Student: The target is a nuclease-related domain-containing protein from Mammaliicoccus sciuri: MNKIEYISYLKAIEGRTNLNIDQRKELYINQTGLEGEMYFKAILDTIVDVQYLYNLEIGTSNHIQIDFLVVSSSKIYIFEVKHYTGDWYFEEEYIKCTNSLRYPSPHIQVNKIENNIQSIVNTHNIPREIETFIIFTNSHFNLHGKRPLNQAILLPQELSRVPHLIDTNNQEANQEILNIFKQYESIYSTFYQKDINILEDQVASGLRCPNCRKLFTIVFKKTNITIDVVTVEKI

The starting nanobody is: DVQLQASGGGSVQAGGSLRLSCVASQNLFSFKSMGWYRQVPGSQRERVALIRGETLDYAGSVEGRFTISRDNAKNSIYLQMNNLKPEDSAVYYCRAHRNLFYWGQGTQVTVSS

Backbone model:
Amino acid sequence: MNKIEYISYLKAIEGRTNLNIDQRKELYINQTGLEGEMYFKAILDTIVDVQYLYNLEIGTSNHIQIDFLVVSSSKIYIFEVKHYTGDWYFEEEYIKCTNSLRYPSPHIQVNKIENNIQSIVNTHNIPREIETFIIFTNSHFNLHGKRPLNQAILLPQELSRVPHLIDTNNQEANQEILNIFKQYESIYSTFYQKDINILEDQVASGLRCPNCRKLFTIVFKKTNITIDVVTVEKI
Amino acid sequence: DVQLQASGGGSVQAGGSLRLSCVASQNLFSFKSMGWYRQVPGSQRERVALIRGETLDYAGSVEGRFTISRDNAKNSIYLQMNNLKPEDSAVYYCRAHRNLFYWGQGTQVTVSS
Repeated sequence: MNKIEYISYLKAIEGRTNLNIDQRKELYINQTGLEGEMYFKAILDTIVDVQYLYNLEIGTSNHIQIDFLVVSSSKIYIFEVKHYTGDWYFEEEYIKCTNSLRYPSPHIQVNKIENNIQSIVNTHNIPREIETFIIFTNSHFNLHGKRPLNQAILLPQELSRVPHLIDTNNQEANQEILNIFKQYESIYSTFYQKDINILEDQVASGLRCPNCRKLFTIVFKKTNITIDVVTVEKI
Repeated sequence: DVQLQASGGGSVQAGGSLRLSCVASQNLFSFKSMGWYRQVPGSQRERVALIRGETLDYAGSVEGRFTISRDNAKNSIYLQMNNLKPEDSAVYYCRAHRNLFYWGQGTQVTVSS
């Protein structure tokens, strides 16, 4: 099951059964990550004749996952997408939210990605330099303090610069380079599905509201106002 | 993954007509564009005609003579080529575009004077 199918499955069972705390976290993380990735994908797709790889997985023991690898006539661009909200501070080894959340700095992940891609570039003598960006896609994201000097970062309001970076000349050469990277795609996918042991008789049926996605659970008749709701189940 | 099957090439006399077909393995709405390119030996592939949404785009050398169309129910695009000239002789490729270019196999068109 791919990432989009897995998120669709979790959405289909949401509110029909009790998800545990880990499953709810997984739904939130994957859903917000996908939102950011789809937003950035829409920006790339405005570029006439752009070619890129999305969600590229490389390696078996040093597995890396690349959100976007874009080949232009001059460079290979790597975009790492973050869809954080709220007020964040970039520190040496961490990125921190004002509400005490913190994550390892994205530059550690990005350095691993860049090193692996540079190795492939060297092996095939690909005549392109690599440029890596950490991009933030949520319009409610605010980065406070100084930006790190040695890391290319694009804030939500700066994403309009991306189409100006990418030159789609030399399309055949660019496609050949993308085909090289596609050959390195992992044979041993590390995408696994959580085993969700939900008995079918524990899944609530009924219609969902098309706006809020809540199950209709109350029936109203006009004399005693009853709304009958039937939800279409999708697995 | 995405597969394109092109057909309809052949030999005709100058002034004749041919119709190329390209069948996709996926719904045409999944693509940003589809169209036809052509190539003579020693040259790069050149655009002939594209469908991008509701917009049709033709190379100047074929405008008025060629018509691109689609049939979404059959997952197919077509190139109607009228008033063919010897200069139209080439291998014709269909292309679909999403995040990558997807190419059909070429079909030879030969126009004799």

Every structure and binding outcome discussed here comes from computation rather than experiment.

How would you categorise Arg98Lys/Asn99Ser: affinity-enhancing, affinity-reducing or affinity-neutral?

Tutor: Affinity-reducing, as predicted. Binder position 98 trades a glancing contact with target Asp45 for one with Val50, while Ser99 keeps asparagine's contacts with target Tyr52. Hydrogen bonds from binder Phe101 and Trp103 to target Gln51 and Gln175 disappear, though that need not be the cause. The starting design remains our template.

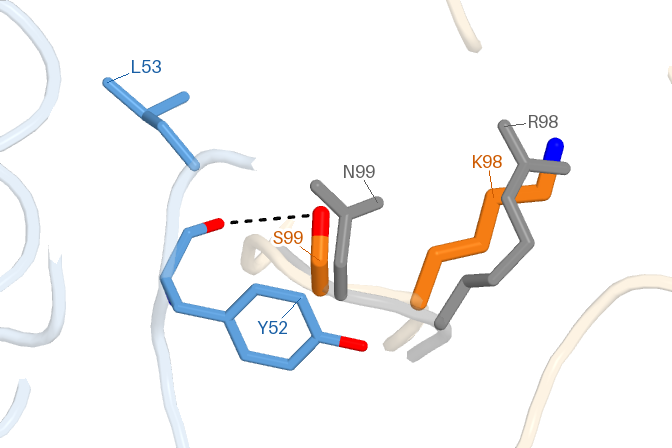
Arg98Lys/Asn99Ser near target Tyr52 and Leu53, with old side chains gray, new ones orange and target residues blue. Throughout, dashed lines are the polar contacts of just the one model drawn; only those that persist from model to model count as bonds in the text.

Student: If we make Arg95Lys/Leu100Ser, do we lose affinity?

Tutor: Yes, predicted affinity falls sharply. In the template, Arg95 forms a salt bridge with target Asp49, and Leu100 rests against target Leu53. This candidate has no reliable binding pose. Lysine's shorter reach or serine's lack of hydrophobic surface could be responsible.

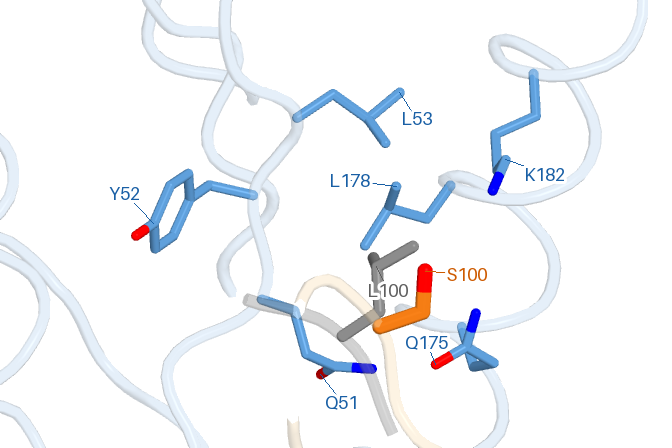
Leu100Ser near target Leu53, Gln175 and Leu178.

Student: Is Arg95Leu/Phe101Tyr worth pursuing for binding?

Tutor: No, it is predicted to bind far worse, and its placement is uncertain. Leucine cannot form the salt bridge with target Asp49. Binder Phe101 sits against target Asp49, Gln51, Gln171 and Gln175, where an added hydroxyl might not fit.

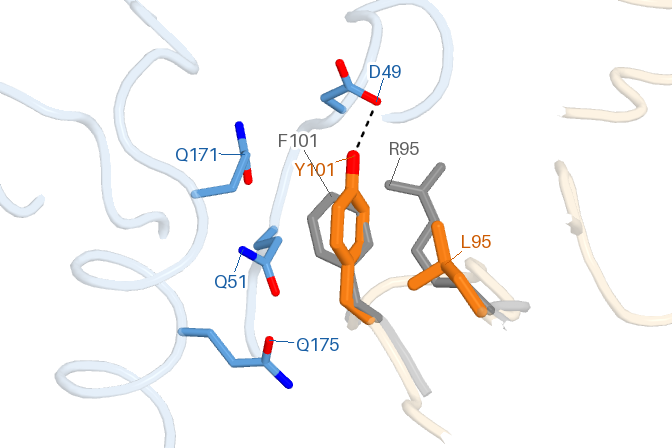
Arg95Leu/Phe101Tyr with target Asp49, Gln51, Gln171 and Gln175.

Student: Does Lys32Ser do anything to binding at all?

Tutor: Yes, it strengthens predicted binding. Lys32, in the binder's CDR1, forms a salt bridge with target Asp45 and hydrogen-bonds to its backbone, whereas serine makes no lasting contact. Elsewhere, binder Arg52 gains a salt bridge with target Asp49, and binder His97 settles against target Val50, so the smaller residue may let the nanobody seat better. The hydrogen bonds lost with Arg98Lys/Asn99Ser go here too, suggesting they are dispensable. Lys32Ser joins the template.

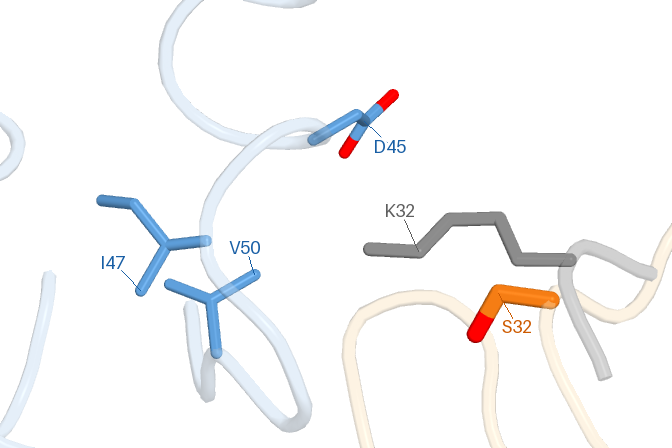
Lys32Ser near target Asp45, Ile47 and Val50.

Student: Does Ser32Arg/Asn99Gln compromise recognition of the target?

Tutor: Yes, modelled recognition is severely compromised, with no dependable pose. Arginine returns a long cation to where removing one helped. Glutamine lengthens a CDR3 residue whose backbone pairs with target Tyr52, on a strand, and might disturb that pairing.

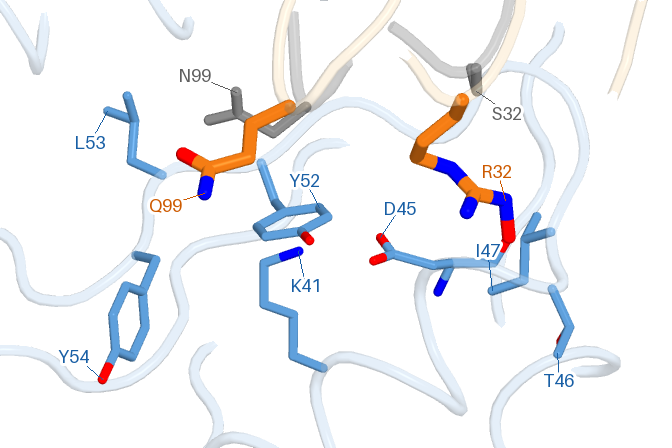
Ser32Arg/Asn99Gln with target Asp45, Tyr52 and their neighbours.

Student: How would you categorise His97Tyr/Phe101Tyr?

Tutor: Strongly affinity-reducing in the predictions. The template's His97 lies against target Asp49 and Val50 and hydrogen-bonds to the Val50 backbone, with binder Phe101 also touching Asp49. Enlarging both rings may crowd this loop, but the candidate cannot be placed well enough to tell.

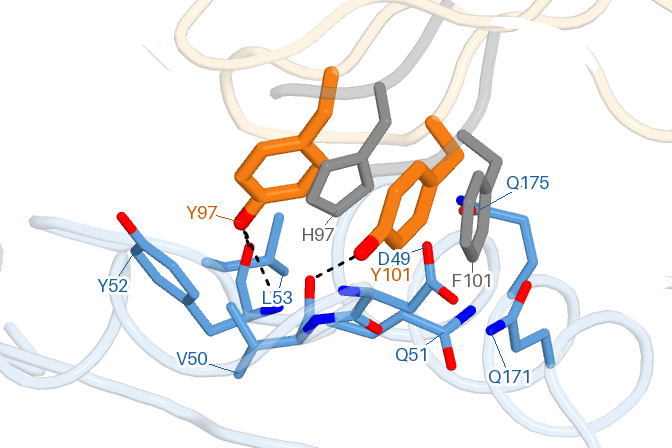
His97Tyr/Phe101Tyr near target Asp49, Val50, Gln51 and Gln175.

Student: If we make Arg52Gln/Phe101Pro, do we lose affinity?

Tutor: Yes, computed affinity drops steeply, and no convincing complex emerges. Glutamine removes the CDR2 charge that pairs with target Asp49. Proline lacks both phenylalanine's aromatic ring and a backbone NH, which could cost packing and the backbone hydrogen bond to target Gln175.

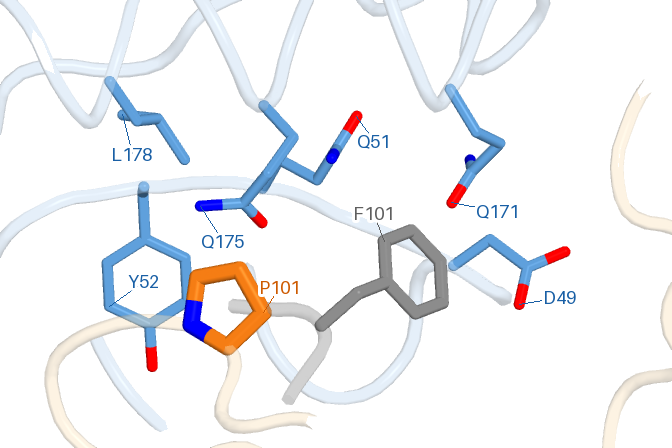
Phe101Pro near target Asp49, Gln51, Gln171 and Gln175.

Student: Is Asn99Gly/Leu100Tyr worth pursuing for binding?

Tutor: Yes, it is expected to bind better. Glycine gives up asparagine's other contacts with target Tyr52 but keeps the backbone pairing. Where leucine touches target Leu53 and Leu178, tyrosine lies along the target's helical Gln175, Leu178, Asn179 and Lys182, hydrogen-bonding to Asn179. A ring with a polar tip plausibly suits that mixed surface, though neither substitution is tested alone. Binder Phe101 also regains packing against target Gln175, and framework Arg47 replaces Arg52 as a salt-bridge partner of target Asp49. Both substitutions enter the template.

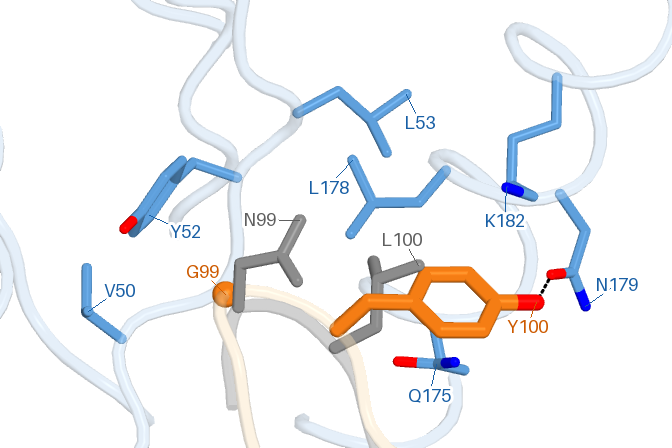
Asn99Gly/Leu100Tyr with target Tyr52, Gln175, Leu178, Asn179 and Lys182.

Student: Does Phe101Asn do anything to binding?

Tutor: Yes, it greatly weakens predicted binding. Asparagine keeps the backbone hydrogen bond to target Gln175 and adds another, but the ring's packing against target Asp49, Gln51, Gln171 and Gln175 is gone. Binder His97 and Tyr100 lose some packing too. This single substitution suggests that a broad ring matters more here than an extra hydrogen bond, even among polar neighbours.

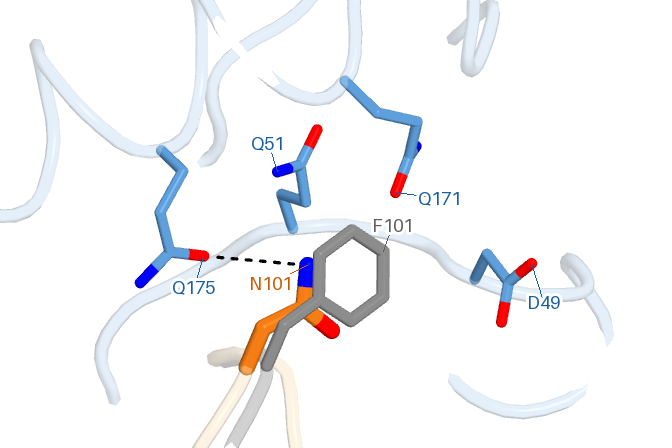
Phe101Asn with target Asp49, Gln51, Gln171 and Gln175.

Student: Does Gly99Arg/Phe101Leu compromise recognition?

Tutor: Yes, predicted recognition suffers badly, leaving no trustworthy pose. Arginine adds bulk where the binder backbone meets target Tyr52, while leucine stays hydrophobic but lacks phenylalanine's flat face. Either could account for the result.

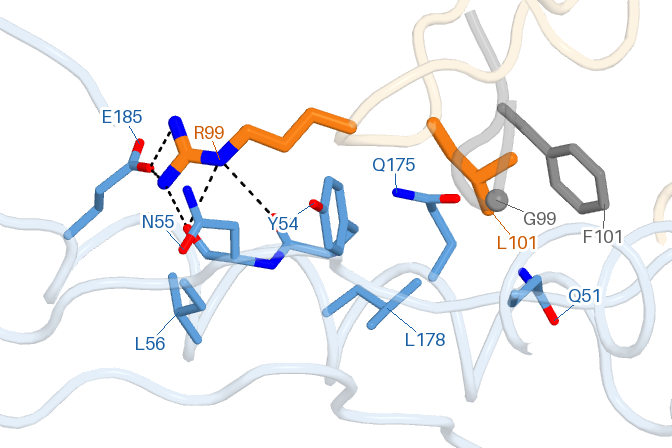
Gly99Arg/Phe101Leu with target Gln51, Tyr54, Gln175 and Leu178.

Student: Which category does His97Val/Gly99Phe fall into?

Tutor: Strongly affinity-reducing, by computation, with the binding pose unresolved. Valine's side chain cannot replace histidine's hydrogen bond to the target's Val50 backbone, and phenylalanine may obstruct the close approach that glycine makes to target Tyr52.

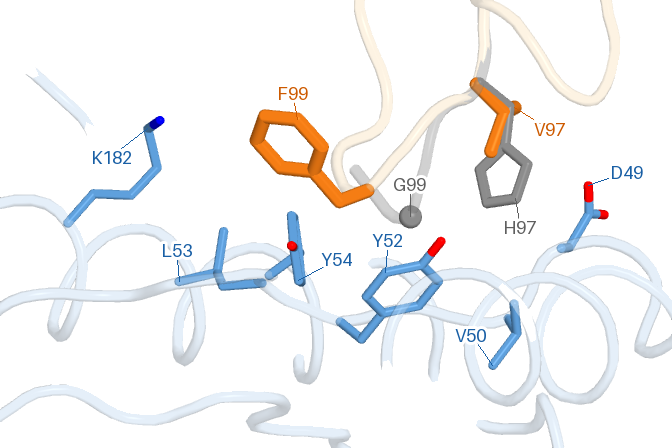
His97Val/Gly99Phe laid onto the template's pose, near target Asp49, Val50 and Tyr52.

Student: If we make His97Asn, do we lose affinity?

Tutor: No, we are predicted to gain it. Histidine's packing and hydrogen bond give way to only light contact with target Asp49 and Val50, so the contacts don't explain the gain. A smaller polar residue may simply fit more easily beside this loop. The template now carries Asn97.

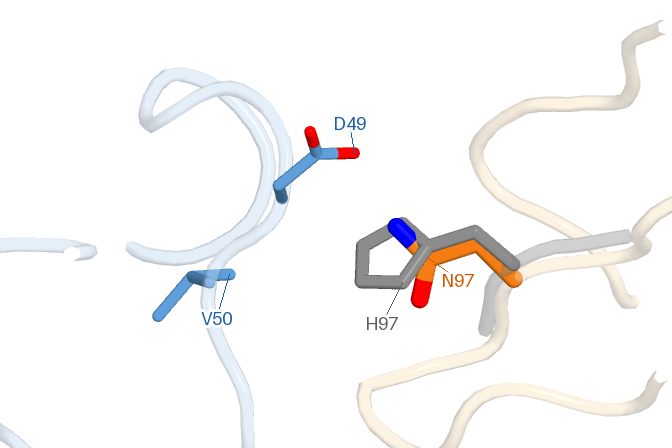
His97Asn beside target Asp49 and Val50.

Student: Is Arg52Lys/Tyr100Val worth pursuing?

Tutor: No, it is modelled as binding far worse. Lysine trades arginine's contact with target Val48 for packing against Thr46 and hydrogen bonds to the Asp45 and Thr46 backbones. Valine only grazes the helix that tyrosine covers and loses the hydrogen bond to target Asn179, while binder Phe101 loses packing against target Gln175. The reduced helix coverage seems the likelier cause.

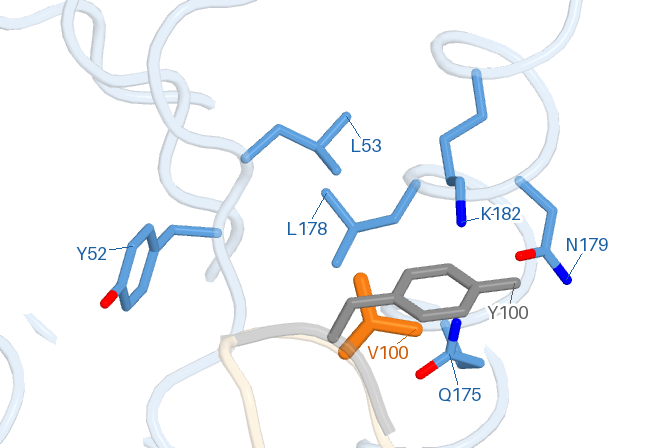
Tyr100Val near target Leu53, Gln175, Leu178 and Asn179.

Student: Does Ser33Gly/Arg52His do anything to binding?

Tutor: Yes, predicted binding strengthens. Binder position 33 makes no stable target contact as serine or glycine. Histidine keeps arginine's packing against target Val48 and adds a hydrogen bond to the target's Asp45 backbone. That bond may help, or glycine may act indirectly through the shape of CDR1. Both substitutions are kept.

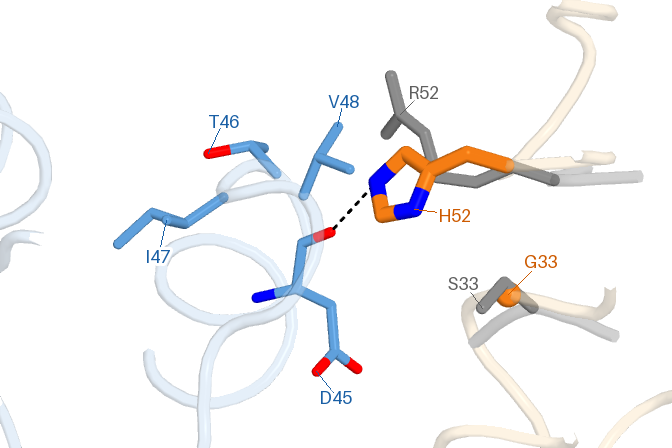
Ser33Gly/Arg52His near target Asp45, Thr46, Ile47 and Val48.

Student: Which design comes out best overall?

Tutor: The one carrying Lys32Ser/Ser33Gly/Arg52His/His97Asn/Asn99Gly/Leu100Tyr. It is predicted to bind far better than the start, with a confidently modelled interface. Its sequence is: DVQLQASGGGSVQAGGSLRLSCVASQNLFSFSGMGWYRQVPGSQRERVALIHGETLDYAGSVEGRFTISRDNAKNSIYLQMNNLKPEDSAVYYCRANRGYFYWGQGTQVTVSS

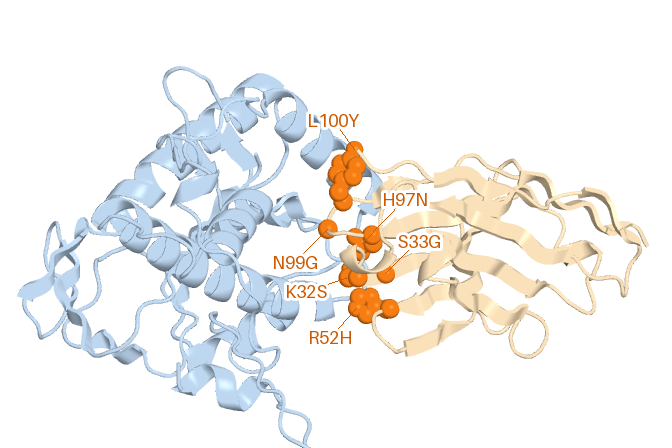
The final complex, with the target pale blue, the binder pale orange and side chains that differ from the start as orange spheres.

Student: What does this target want from a binder?

Tutor: The predictions favor an aromatic pair in CDR3. Phe101 spans the target's Asp49 and Gln51 loop and its helical Gln171 and Gln175, while Tyr100 covers the helix and hydrogen-bonds to target Asn179. Beside them, binder Gly99 pairs its backbone with target Tyr52, and the positive charges of binder Arg47 and Arg95 meet target Asp49.

Around that core, they favor compact binder residues: serine at 32, which ends up against target Asp45, and asparagine at 97. Histidine at 52, introduced together with glycine at 33, engages target Val48 and the Asp45 backbone.

They disfavor replacing binder Phe101 or Arg95, shrinking position 100, or putting long or bulky side chains at 32, 97 or 99, although much of that evidence comes from paired substitutions. An individual salt bridge or hydrogen bond is not always worth keeping, since predicted binding improves when Lys32 and His97 give theirs up.